Q: The target is Inhibitor of KinA sporulation pathway (predicted exonuclease), from Anoxybacillus.

Target sequence: MVQLTNAQFEMVQQYAALLDTIEEGFEYIEESFMNYERTQGDEILADIFEAFSRINQTNVQLSHLFAEEQEIVKHLQLFAGVLEEAFKLDGKLDDANFKQQVIQQQLSPAFQAWKLSIQQALKKYMEQ

Starting nanobody, numbered sequentially: QVQLQESGGGLVQAGGSLRLSCAASGNIFSRTAFGWYRQAPGKEREFVAAIFLFGSTKYADSVKGRFTISRDNAKNTVYLQMNSLKPEDTAVYYCASILTSYWGQGTQVTVSS

A: Every structure and outcome here is a computed prediction, with nothing measured.

Q: What does Phe52→Met do in the binder's CDR2?

A: It ranks lower than the start. Phenylalanine lies against the target's Ala17, Asp20 and Glu24, while methionine keeps only the last two. Backbone hydrogen bonds from binder Ala33 to target Thr21 and binder Phe47 to target Glu10 also disappear, suggesting that the ring helps seat the nanobody.

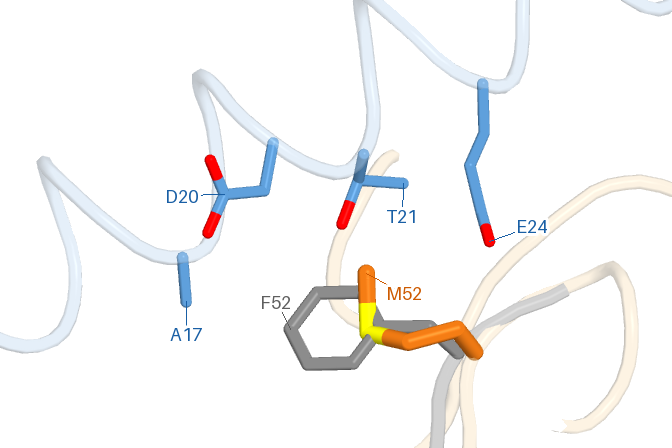
Phe52→Met near target Ala17, Asp20, Thr21 and Glu24, with the old side chain gray, the new one orange and target residues blue. Here and below, any dashes link polar atoms that lie close in one sampled model; the description keeps to bonds found in a majority of the models.

Q: And Phe54→Tyr, in the same loop?

A: This variant ranks higher and becomes the best design so far. Tyrosine keeps the packing and backbone hydrogen bond with target Glu24 and adds a hydrogen bond to target Arg38, plausibly through its hydroxyl. That may outweigh losing contact with target Glu27 and, at binder Leu53, with target Tyr28.

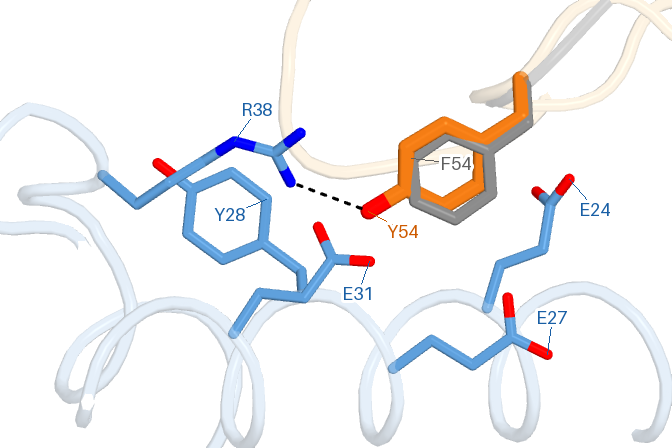
Phe54→Tyr with target Glu24, Glu27, Tyr28 and Arg38.

Q: What about Ser30→Glu + Leu53→Met, in CDR1 and CDR2?

A: The pair ranks higher, and both are carried forward. Flexible Met53 keeps leucine's contacts with target Glu24 and also reaches Tyr28. Glu30 only grazes target Gln40, serine's hydrogen-bond partner, which now bonds to binder Arg31. Binder Tyr54 loses its bond to target Arg38. Neither replacement can be credited alone.

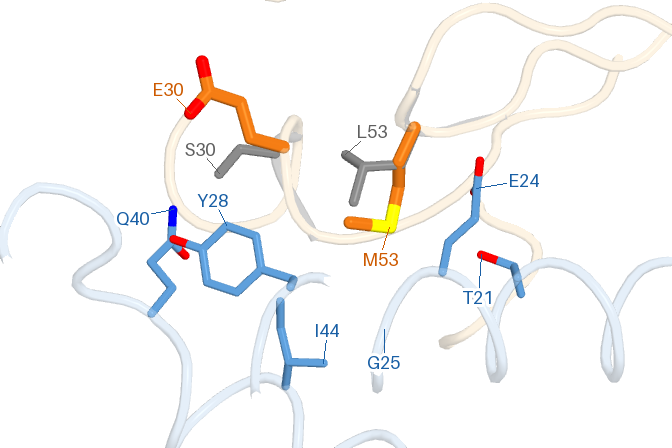
Ser30→Glu + Leu53→Met with target Glu24, Tyr28 and Gln40.

Q: How does Leu99→Ile + Thr100→Leu fare in CDR3?

A: It ranks far lower than the best design so far, with no reliable binding arrangement predicted. Previously both residues touched target Asp47, and Leu99 also met target Thr21 and hydrogen-bonded through its backbone to Arg54. Different branching or lost polarity might spoil that fit, but the effects cannot be separated.

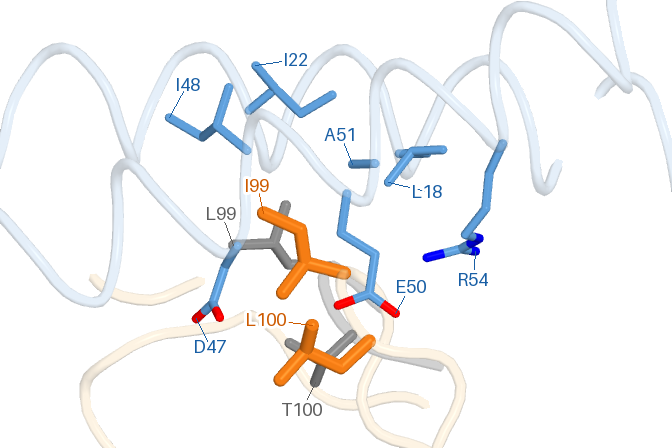
Leu99→Ile + Thr100→Leu with target Asp47, Ala51 and Arg54.

Q: What happens with Ala33→Tyr in CDR1?

A: The variant ranks far lower, and its placement on the target is uncertain. Alanine's backbone hydrogen-bonds to target Thr21, so a bulky ring probably lacks room this close to the helix.

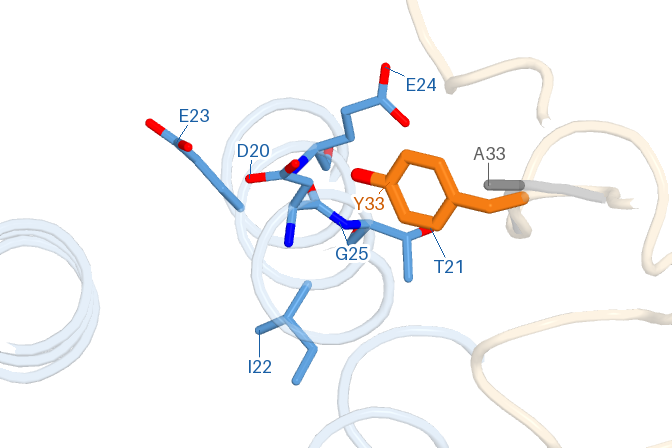
Ala33→Tyr laid onto the earlier design's pose, near target Asp20, Thr21 and Glu24.

Q: And Thr100→Arg?

A: Far lower. Threonine rests against target Asp47, whereas arginine forms a salt bridge with target Glu24 in a shifted pose. Binder Arg31 loses its hydrogen bond to target Gln40 and its packing on Glu43 and Ile44. The new charge pair apparently cannot repay those losses.

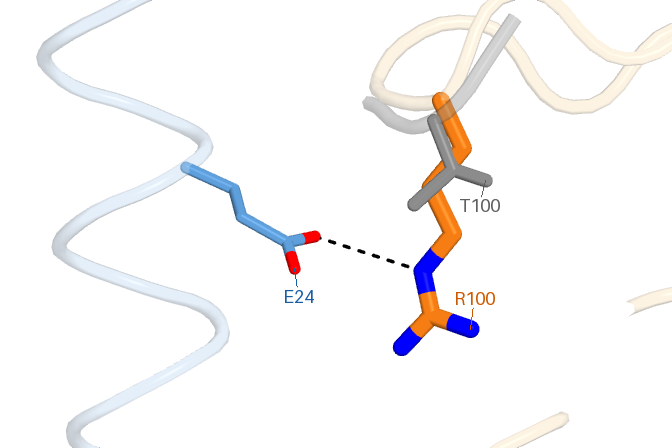
Thr100→Arg with target Glu24, the old binder laid onto the new pose.

Q: What does Leu99→His do?

A: It ranks far lower, and the nanobody docks differently. Leucine's contacts with target Thr21, Asp47 and Arg54 give way to histidine's with Glu24, Gly25, Tyr28 and Ile44. A flat, polar ring seems a poor substitute at leucine's original site.

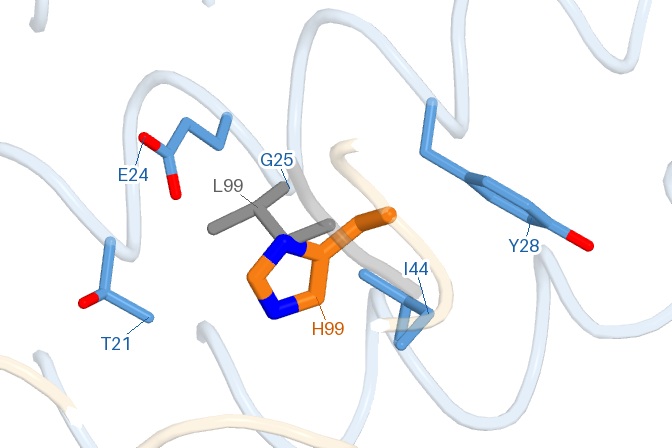
Leu99→His with target Thr21, Glu24, Tyr28 and Ile44, the old binder laid onto the new pose.

Q: How about Arg31→Lys in CDR1?

A: This ranks far lower too, yielding no trustworthy pose. Arginine forms a salt bridge with target Asp47, hydrogen-bonds to Gln40 and lies along Glu43 and Ile44. Lysine retains the charge, so arginine's reach and broad hydrogen-bonding tip probably matter.

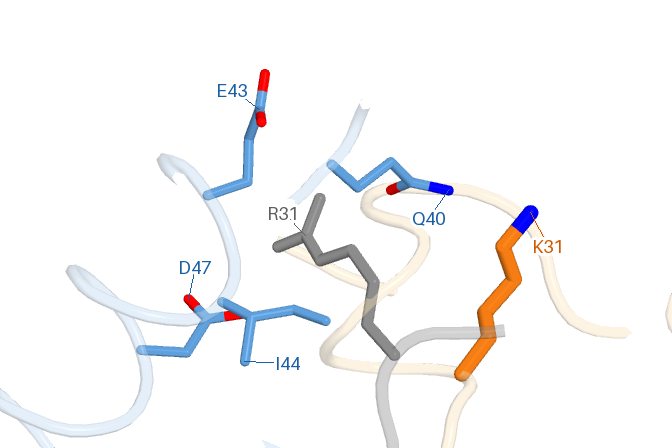
Arg31→Lys laid onto the earlier design's pose, with target Gln40, Glu43, Ile44 and Asp47.

Q: And Phe52→Lys?

A: A lower rank results. In the best design so far, phenylalanine covers target Ala17, Asp20, Thr21 and Glu24; lysine touches only Glu24. Binder Lys58 loses its salt bridge to target Asp20, and hydrogen bonds from binder Arg31 and Ala33 vanish. Despite the acidic surroundings, coverage seems more valuable here than positive charge.

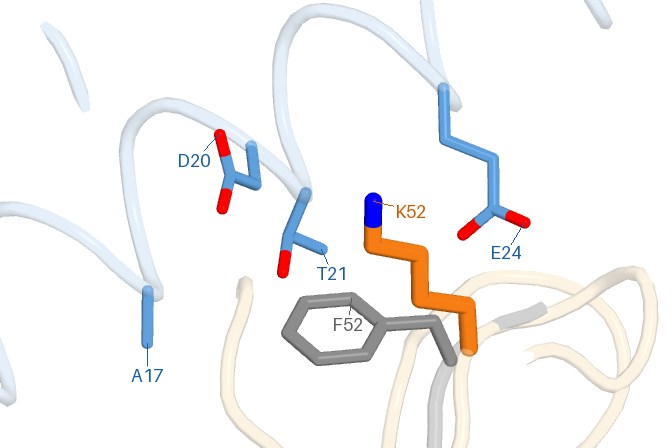
Phe52→Lys with target Ala17, Asp20, Thr21 and Glu24.

Q: What about Phe52→Tyr?

A: It ranks higher and is now the best design so far. The ring stays against target Asp20, Thr21 and Glu24, though it leaves Ala17, and a hydroxyl may suit this polar patch. Binder Glu44 gains contact with target Ala7, but it did so with Lys52 too, so the contacts don't fully explain the gain.

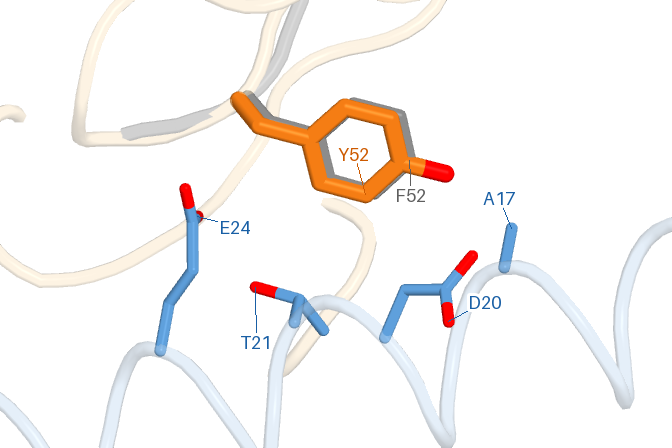
Phe52→Tyr with target Ala17, Asp20, Thr21 and Glu24.

Q: How does Tyr52→Glu + Tyr54→Ser do?

A: Together they rank far lower. Glu52 puts negative charge beside target Asp20 and Glu24, which likely repel it. Ser54 hydrogen-bonds to target Glu24 but lacks the packing Tyr54 makes with Glu24 and Glu27 in the best design so far.

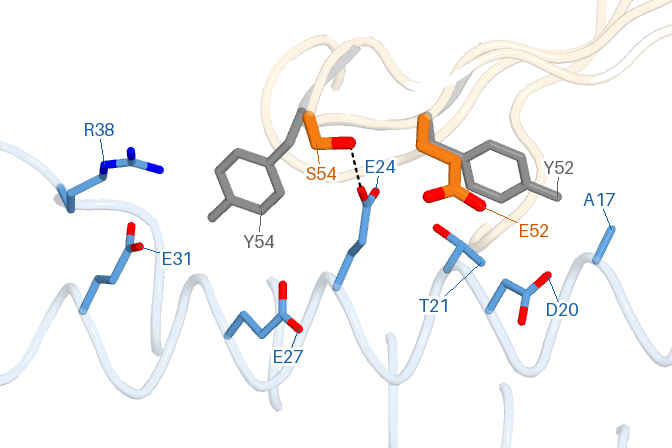
Tyr52→Glu + Tyr54→Ser with target Asp20, Thr21, Glu24 and Glu27.

Q: And Tyr54→Ser alone?

A: It ranks lower, though less severely, which suggests Glu52 added harm of its own. Serine again trades ring packing for a hydrogen bond to target Glu24. Binder Tyr52 and Ile98 lose contact with target Thr21, and binder Ala33 touches it without hydrogen-bonding, so the ring may steady its neighbors.

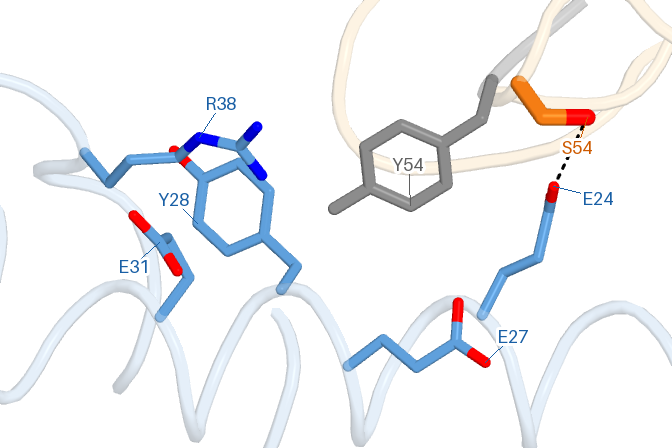
Tyr54→Ser with target Glu24, Glu27 and Tyr28.

Q: What comes of Met53→Ile + Tyr54→Lys?

A: That combination ranks far lower. Both backbone hydrogen bonds to target Glu24 survive, and lysine forms a salt bridge with Glu27. However, the ring's packing is gone, and isoleucine misses target Tyr28. Either loss could be responsible.

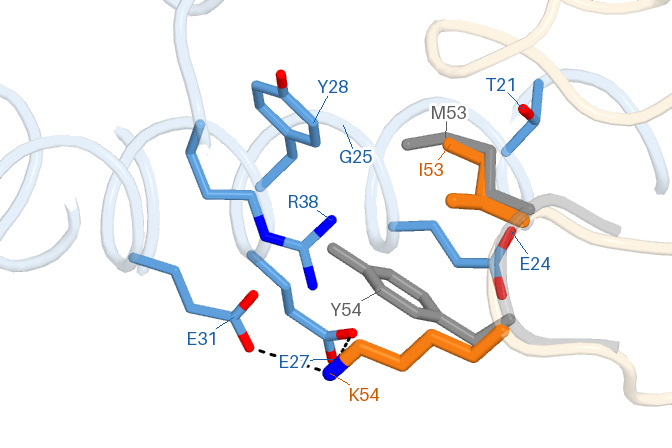
Met53→Ile + Tyr54→Lys with target Glu24, Glu27 and Tyr28.

Q: And Arg31→Ser + Ile98→Met, in CDR1 and CDR3?

A: The variant ranks far lower, without a dependable pose. Serine cannot reproduce arginine's salt bridge to target Asp47, and methionine replaces a branched side chain resting on target Ala17 and Thr21. The lysine result makes losing Arg31 a plausible cause, but Met98's share is unknown.

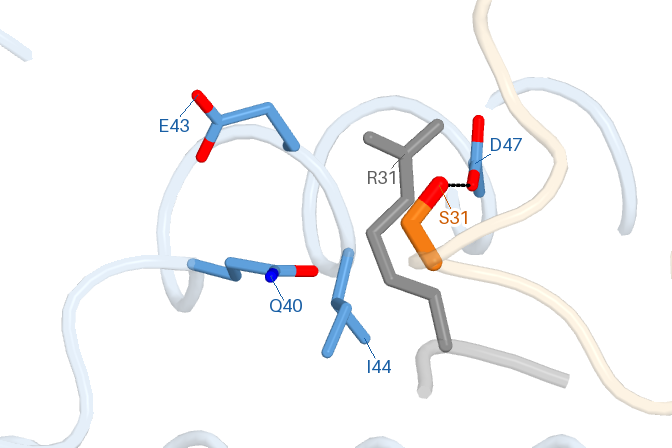
Arg31→Ser with target Gln40, Glu43, Ile44 and Asp47.

Q: What does Tyr52→His do?

A: It ranks far lower. Histidine touches and hydrogen-bonds to target Glu24 but gives up tyrosine's contacts with Asp20 and Thr21. Binder Ala33 loses its bond to target Thr21, and framework Tyr37 leaves target Gln14. The smaller, more polar ring seems to cover too little.

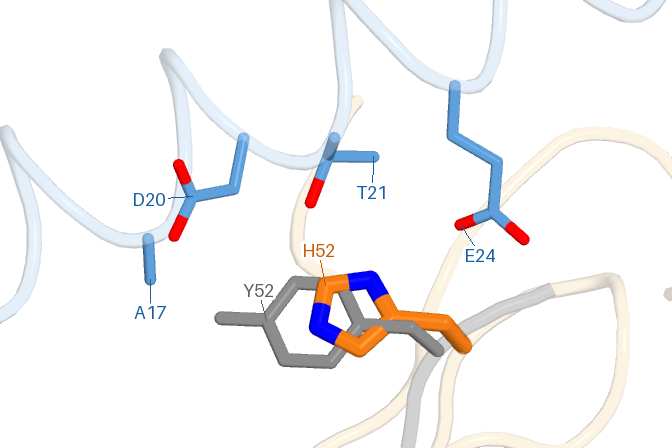
Tyr52→His with target Asp20, Thr21 and Glu24.

Q: Which design is best overall?

A: The one carrying Ser30→Glu + Phe52→Tyr + Leu53→Met + Phe54→Tyr. It ranks far higher than the start, with a confidently predicted interface.

Its sequence: QVQLQESGGGLVQAGGSLRLSCAASGNIFERTAFGWYRQAPGKEREFVAAIYMYGSTKYADSVKGRFTISRDNAKNTVYLQMNSLKPEDTAVYYCASILTSYWGQGTQVTVSS

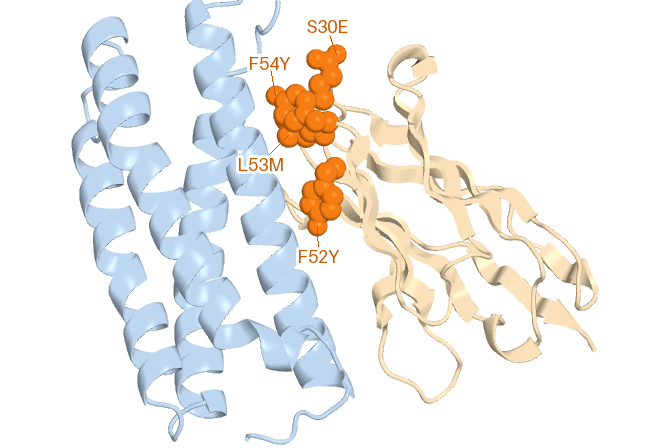
The final complex, target pale blue and binder pale orange, with side chains that differ from the start as orange spheres.

Q: What does this target want from a binder?

A: The predictions favor large aromatic rings at binder positions 52 and 54, with tyrosine the best tried, covering the target helix from Asp20 to Glu27. Between them, Met53 reaches target Tyr28, though its benefit is seen only alongside Glu30.

They also favor keeping binder Arg31 against target Asp47, a small residue at 33 beside target Thr21, and Leu99 and Thr100 near target Asp47. Binder Ile98 adds nonpolar contact with target Ala17 and Thr21, but is never varied alone.

They disfavor bulk at 33, lysine at 31, histidine at 52 or 99, arginine at 100 and charge at 52. Although this target face is acidic, trading packing for a salt bridge or hydrogen bond repeatedly ranks lower.